A phenylalanine in a loop near the C terminus was the most distinctive residue of this site, a large aromatic ring just beyond a helix. It belonged to the target, a DUF4468 domain-containing protein from Bacteroidota, and the binder was a nanobody of 115 residues. All structures and binding effects described here were computed predictions, not experimental findings.

Target sequence: MKKFFYVVLFSFFVSQLHAQTPTLTKGETISYLDKKIKESIGHNWTNNNGTIGKISSASVIQTEKGIKIEFRIDYQRTISYEFNPKLISSVTEYTNGTSSPVNEIRLSLNGNVCIHYNNGQTNSVSYGNLPYLKADADNFQKISKAFNHLKALLAAEDDPFGQ

Starting nanobody: EVQLVESGGGLVQAGESLRLSCAASGSIFSFIAMGWYRQPPGKQREGVAAIIGEDKEYYAESVKGRFAISKANAKNTVYLQMNSLRPEDTAVYYCKVTQLFSSYWGQGTQVTVSS

Predicted starting complex, target first:
Amino acid sequence: MKKFFYVVLFSFFVSQLHAQTPTLTKGETISYLDKKIKESIGHNWTNNNGTIGKISSASVIQTEKGIKIEFRIDYQRTISYEFNPKLISSVTEYTNGTSSPVNEIRLSLNGNVCIHYNNGQTNSVSYGNLPYLKADADNFQKISKAFNHLKALLAAEDDPFGQ
Amino acid sequence: EVQLVESGGGLVQAGESLRLSCAASGSIFSFIAMGWYRQPPGKQREGVAAIIGEDKEYYAESVKGRFAISKANAKNTVYLQMNSLRPEDTAVYYCKVTQLFSSYWGQGTQVTVSS
Repeated sequence: MKKFFYVVLFSFFVSQLHAQTPTLTKGETISYLDKKIKESIGHNWTNNNGTIGKISSASVIQTEKGIKIEFRIDYQRTISYEFNPKLISSVTEYTNGTSSPVNEIRLSLNGNVCIHYNNGQTNSVSYGNLPYLKADADNFQKISKAFNHLKALLAAEDDPFGQ
Repeated sequence: EVQLVESGGGLVQAGESLRLSCAASGSIFSFIAMGWYRQPPGKQREGVAAIIGEDKEYYAESVKGRFAISKANAKNTVYLQMNSLRPEDTAVYYCKVTQLFSSYWGQGTQVTVSS
């Protein structure tokens, strides 16, 4: 069910379809992001600073702060980013060459508002990173739209009549 | 471009009900929020009810329990069911929809509630 709904949403933005079923809920958008990040399981996560390791599990869940993006690396090490998506200022792509099946999305945030956990260390940072499978050429755009949608939903929930 | 057309306003007696409709047309995309606002005579426009993300309903305190917002997905239409109407509900009612980077207003429909 949710896969078909996400496909309709994607087509909707590209084709300017008749707006019959207009909006994913917050929960559906988070579930979509969770599915997209899980597609990278089994692959090495490589970025500009080198290889982080093999993604052995991945999740995006709702929390009191907003969302938490969490990875287990090599079945041992945990990396996570927890932040309120309404504070996303930009969504950008870092490509790491043609040999890697995984590119990286960087979420820039307004301020040091992300709780970043990396293998025993916790810091406040102004970004979130996540890998995505680049074999689907549309993945960056799909994930970007999902984050922008989530940002707008959370902003609207804070001020329902100030839109 | 999105155009919004409100309908269903009119003159009613206190205690009666009305149902407002807001039909959206034009270049329609996913909506972030759809809502109803009203402008009472001589006063500023105020929020009445909103649907955010298809599943979160919000109401002004003055209308809770009496008004209900709903949406017909297939028709791109949002409704405001107004029950137990009072003279202070007299206003021009406006529909607003918010998309990712834009918002649109309808032209308004008059609701007059006499005692």

Residues are numbered sequentially along each chain, not by an antibody scheme. At the start, binder Y37 and A50 lay against that phenylalanine, target F161. The binder's CDR2 loop also met target A156, E157 and P160 and a separate stretch around T23, while I32 in CDR1 and L100 in CDR3 rested on the target helix at A152 and N148, respectively.

The first mutant combined I52T and G53I in CDR2. Binder I52 had rested on target A156, E157 and P160, while G53 had grazed target T23, L24, T25 and L153. Applied to the starting design, the pair was predicted to disfavor binding strongly. No reliable pose emerged, so contacts could not explain the loss. Isoleucine may have crowded the space beside the former glycine, but neither mutation was isolated, and both were dropped.

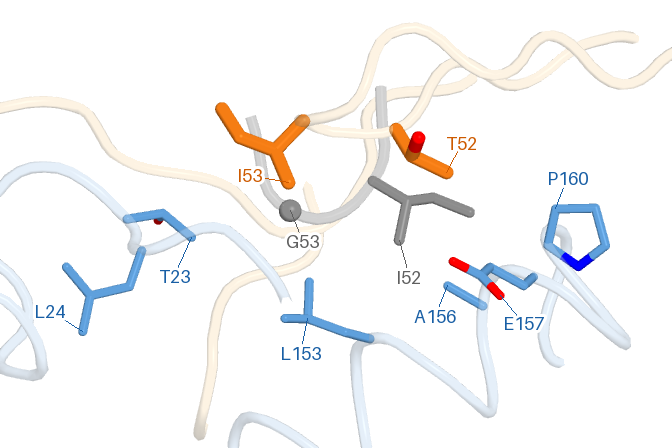
I52T and G53I near target T23, L153, A156 and E157, with old side chains in gray, new ones in orange and target residues in blue. The close-ups each come from a single predicted structure, whose polar contacts are dashed; only those that persist from model to model count as bonds in the text.

Next came F29T and F31L in CDR1. Binder F29 had no persistent partner, and F31 had made a backbone hydrogen bond with target T23. Carrying both mutations, the binder was improved in predicted binding and became the running best. T29 also lacked a partner, L31 only brushed target H149, and binder E54 lost contact with target P22. These contacts did not explain the gain.

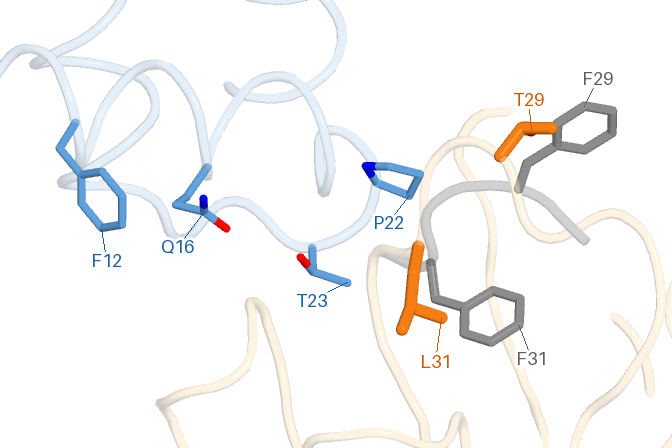
F31L and F29T with target F12, Q16, P22 and T23.

The third mutant paired Y58F in CDR2 with L100E in CDR3. Binder Y58 had lain against target E157 and P160, and L100 against target N148. Upon these mutations, the complex was predicted to form far less readily, and neither was kept. F58 covered target P160 and F161, while E100 only skimmed target A152. Since the ring stayed engaged, the likelier cost was trading leucine's nonpolar contact for a charged group that prefers water.

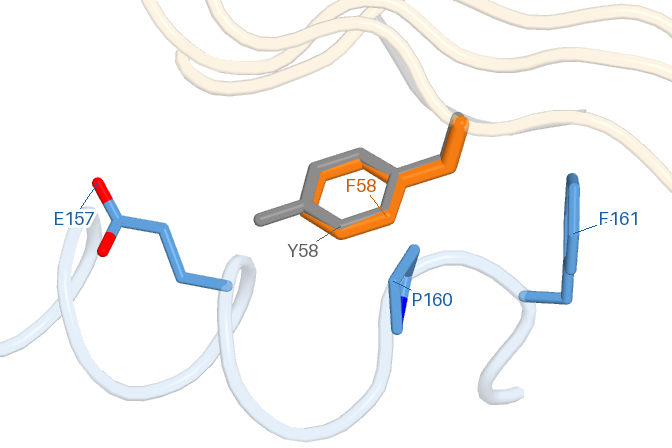
Y58F beside target E157, P160 and F161, with the earlier binder superposed on the new pose.

G53N, K56S and K96L followed. Binder G53 had lightly touched target L24, T25 and L153; K56 in CDR2 had formed a salt bridge with target E157, near the like charge of target K26; and K96 in CDR3 had grazed target Q163. In the predictions, the trio appeared to compromise binding severely and was discarded. N53 met target T25 and K26, hydrogen bonding to the latter's backbone, but S56 and L96 held no lasting contact. The lost salt bridge was a plausible cause, though not an isolated one.

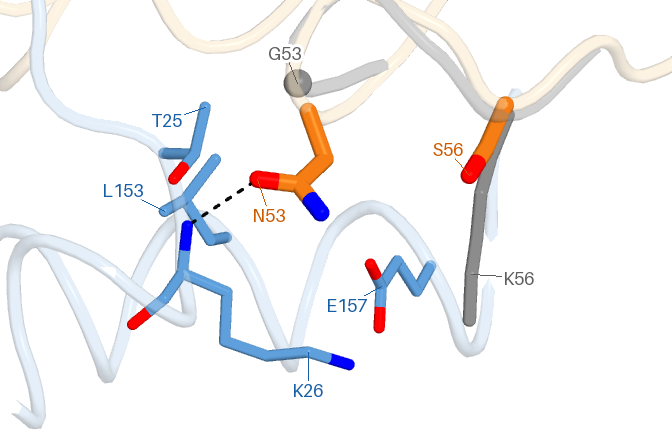
G53N and K56S near target T25, K26 and E157, with the earlier binder superposed on the new pose.

The fifth mutant joined A33I, at a CDR1 position without steady contact, to L100E, which replaced the leucine on target N148. This combination tended to worsen predicted binding greatly, and the running best stood. The mutant could not be placed on the target with confidence. Glutamate at binder position 100 had now appeared in two large losses, although added bulk at position 33 might also have disturbed the nanobody.

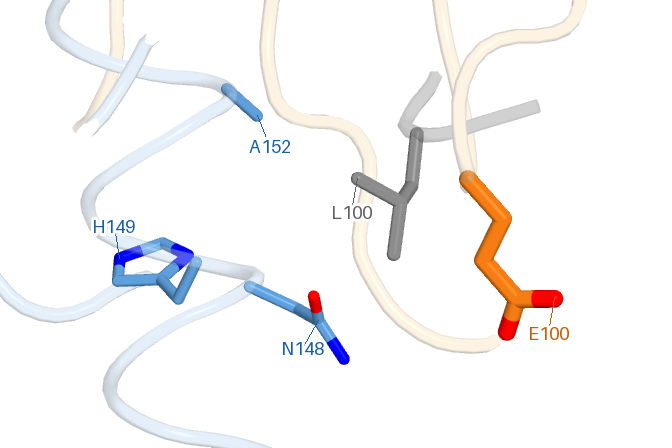
L100E with target N148, H149 and A152.

Y58M and L100T replaced the binder's ring on target E157 and P160 and its leucine on target N148. Applied to the running best, they disfavored binding in the model and were set aside. M58 retained only target P160, T100 scarcely reached target N148, and binder A50 lost target F161. A flexible methionine and a short threonine probably covered these surfaces less well.

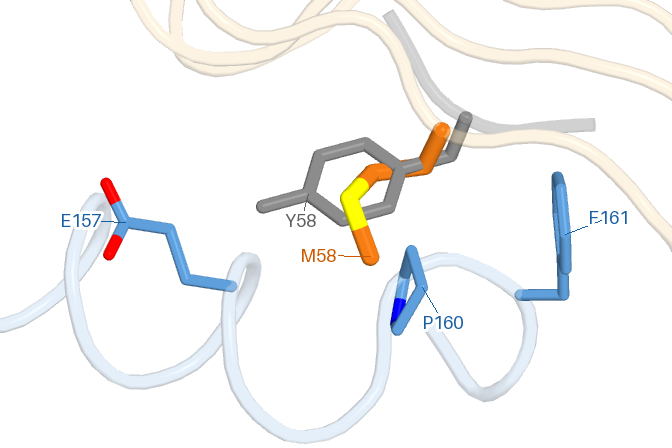
Y58M beside target E157, P160 and F161.

The seventh mutant carried I52T and E54D in CDR2, where I52 had contacted target A156, E157 and P160, and E54 had contacted target T23. With this pair, the binder was about unchanged in predicted binding, so the running best stayed. T52 only grazed target A156. D54 lay against target T25 and K26 and hydrogen bonded to the K26 backbone, but sat near the negative charge of target E157. Gains and losses may have cancelled.

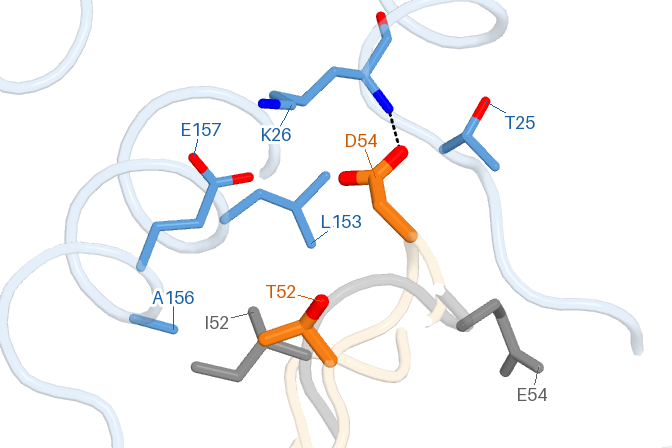
E54D and I52T near target T25, K26, A156 and E157, with the earlier binder superposed on the new pose.

Y58E and L100P again changed the residues resting on target E157 and P160 and on target N148. Upon these mutations, the modelled complex formed less readily, and both were dropped. E58 kept only target P160, P100 moved onto target A152, and binder F101 took over target N148. Glutamate likely made a poor substitute for a ring beside an acidic residue, and proline may have constrained CDR3.

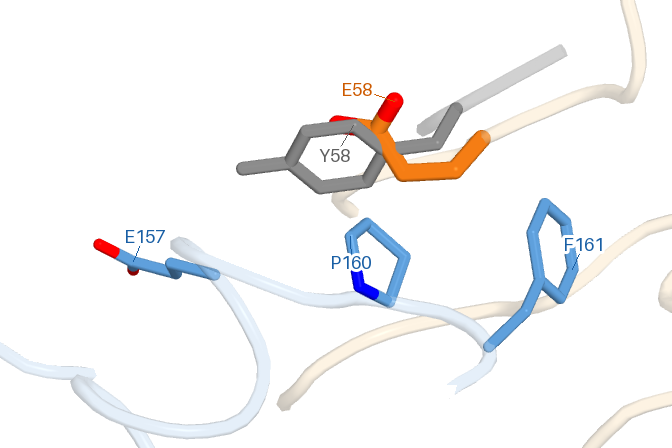
Y58E with target E157, P160 and F161.

The ninth mutant combined G53V, E54D and Y58F. Binder G53 had skimmed target L24, T25 and L153, E54 had met target T23, and Y58 had covered target E157 and P160. According to the calculations, the trio appeared to boost binding, and it became the running best. V53 settled against target T23 and L153, D54 hydrogen bonded to the backbone of target K26, and F58 kept the tyrosine's partners. Elsewhere, binder S30 gained a hydrogen bond to target K145 and L100 reached target H149, while I52 left target P160. Valine plausibly filled a nonpolar gap for which isoleucine was too large and asparagine too polar, though none of the three was tried alone.

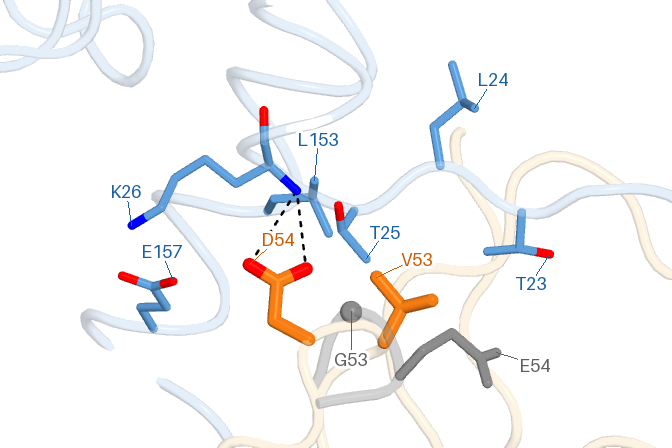
E54D and G53V among target T23, T25, K26, L153 and E157.

T29S and L31F revisited CDR1, where T29 had brushed target T21 and L31 now rested on target T23. This pair tended to worsen computed binding and was not kept. S29 met target P22 and made a backbone-to-backbone hydrogen bond with target T23, but F31 hardly reached T23. Binder S30 lost target K145, and L100 lost target H149. The larger ring may have shifted the binder away from the helix.

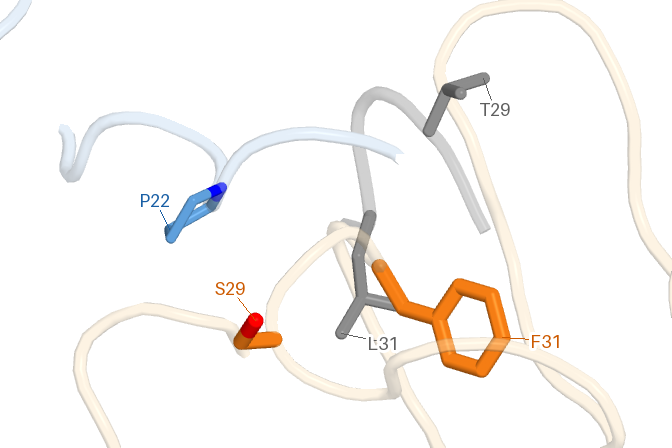
T29S and L31F near target P22, with the earlier binder superposed on the new pose.

The eleventh mutant carried I28V, F58N and T98W, one in each CDR. Binder I28 had grazed target T21, F58 had covered target E157 and P160, and T98 had no regular partner. Applied to the running best, these mutations were predicted to disfavor binding heavily and were discarded. There was no dependable pose to interpret. Losing the ring at position 58 or inserting a bulky tryptophan could each have contributed.

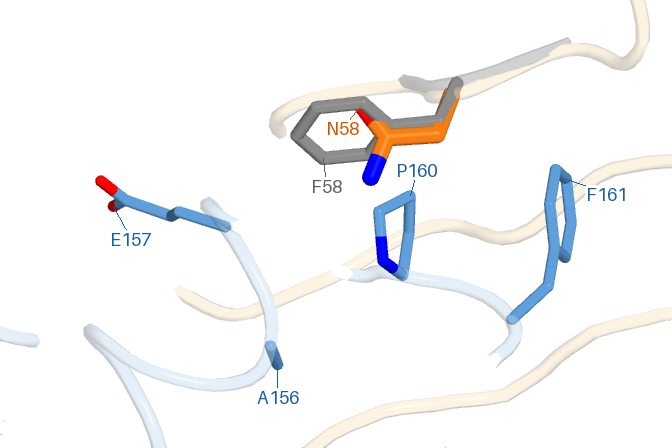
F58N near target A156, E157, P160 and F161, with the mutant superposed on the earlier pose.

I32L and L100K altered two binder residues facing the helix: I32 had contacted target H149, A152 and L153, and L100 had contacted target N148 and H149. Carrying them, the binder was greatly impaired in predicted binding relative to the running best, which stood. L32 kept target A152 and L153 but lost H149, and K100 only brushed target A152. The bond from binder S30 to target K145 also disappeared. The helix seemed sensitive to side-chain shape, and lysine may have been unwelcome near the positive target K145.

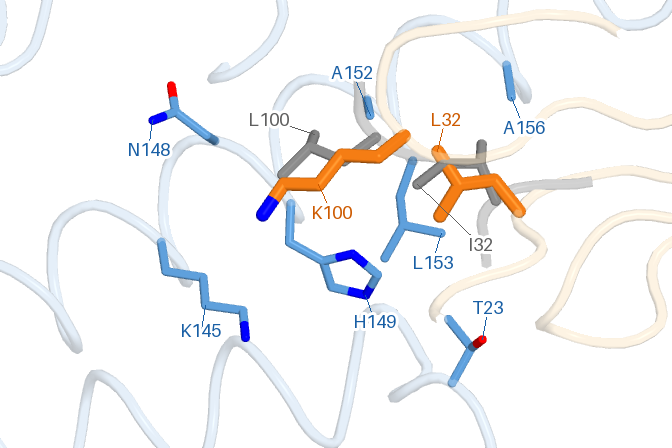
I32L and L100K with target K145, N148, H149, A152 and L153.

The thirteenth mutant paired T29S with I52T. Binder T29 had lightly touched target T21, and I52 had leaned on target A156 and E157. Upon these mutations, the complex was predicted to form more readily, and this became the running best. S29 merely grazed target T23, and T52 target E157, so the contacts offered no clear explanation. A smaller residue at position 52 may have suited a loop that now held V53. Both mutations had appeared in earlier losses, a reminder that a combination's outcome need not apply to each member.

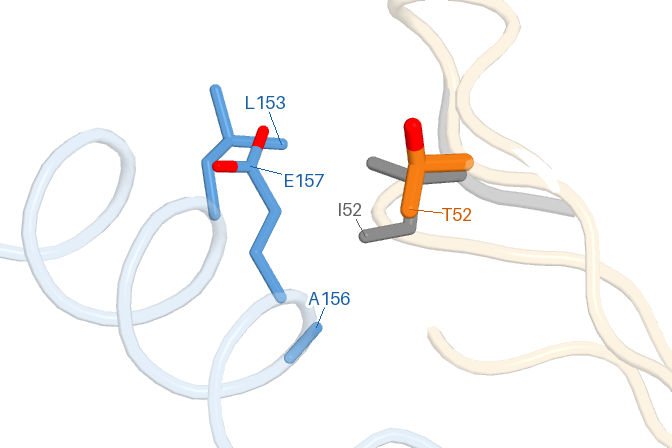
I52T beside target L153, A156 and E157.

L31F and L100E came next. Binder L31 had skimmed target T23, H149 and L153, while L100 now spanned target K145, N148 and H149. In the model, the pair appeared to compromise binding, and it was dropped. F31 made a backbone hydrogen bond with target T23, and E100 hydrogen bonded to both the side chain and backbone of target H149, but binder I32 lost that histidine. The new bonds may not have repaid the cost of stripping water from a carboxylate and giving up nonpolar contact.

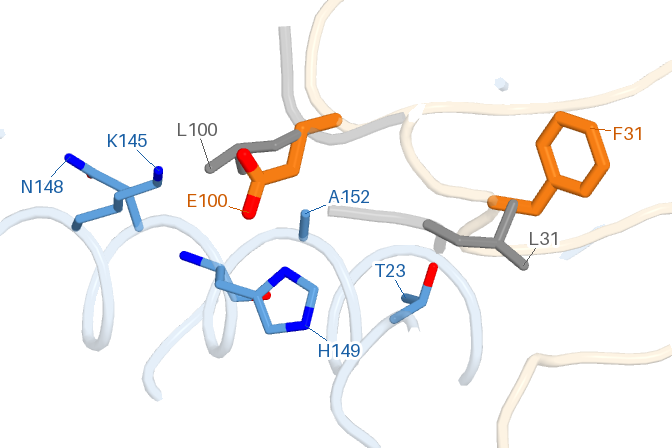
L100E and L31F with target T23, K145, N148 and H149.

The fifteenth mutant introduced T98K and Q99G at CDR3 positions that had no persistent target contact. These tended to leave predicted binding alone and were not carried forward. K98 hydrogen bonded to the backbone of target Q163, and G99 remained unengaged. A bond to the target's terminal residue, probably mobile and exposed, may have been worth little.

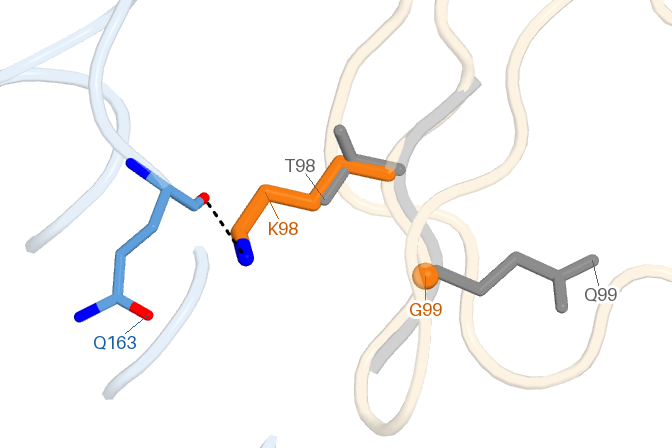
T98K and Q99G near target Q163.

A50F and L100N changed the CDR2 alanine against target F161 and the leucine across target K145, N148 and H149. Applied to the running best, they were predicted to disfavor binding and were not adopted. F50 reached target A156, P160 and F161, and binder F101 gained target K151 and A152, but N100 had no lasting contact. The added contacts apparently did not make up for the leucine, although the new ring could have carried its own cost.

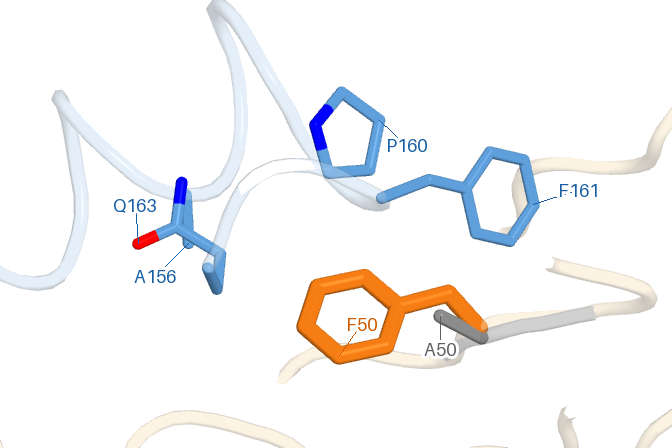
A50F among target A156, P160, F161 and Q163.

The best design overall was the thirteenth mutant, which differed from the start by F29S, F31L, I52T, G53V, E54D and Y58F. Its predicted binding was far better than the starting nanobody's, and its interface was modelled with confidence.

Final nanobody: EVQLVESGGGLVQAGESLRLSCAASGSISSLIAMGWYRQPPGKQREGVAAITVDDKEFYAESVKGRFAISKANAKNTVYLQMNSLRPEDTAVYYCKVTQLFSSYWGQGTQVTVSS

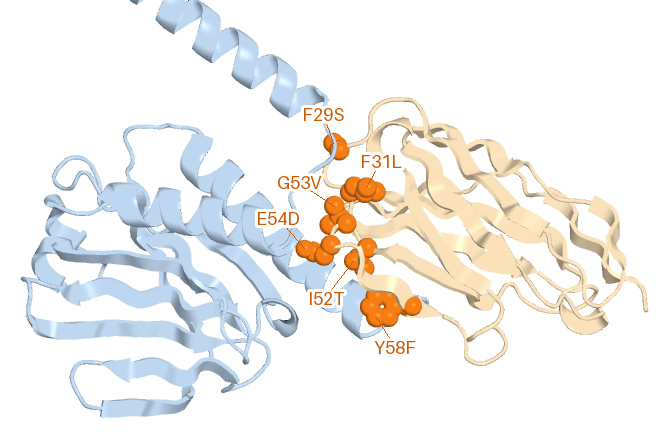
The whole final complex, with the target in pale blue, the binder in pale orange and side chains that differ from the start as orange spheres.

Taken together, the predictions favored nonpolar side chains along the target helix: binder L100 on target K145, N148 and H149, binder I32 on target H149, A152 and L153, and a modestly sized V53 on target L153. Toward the target's tail, they favored an aromatic ring at binder position 58 over target E157 and P160, with binder Y37 and A50 against target F161. The favored polar contacts were a hydrogen bond from binder D54 to the backbone of target K26 and a salt bridge from binder K56 to target E157.

Because mutations always came in groups, the things to avoid were inferences too. Every mutant that replaced binder L100, whether with a charged residue, a polar one or proline, lost predicted binding. So did those that removed the ring at position 58, restored phenylalanine at 31, put isoleucine or asparagine at 53, or gave up K56. On this target, the predictions favored keeping well-fitted nonpolar contacts over trading them for extra hydrogen bonds.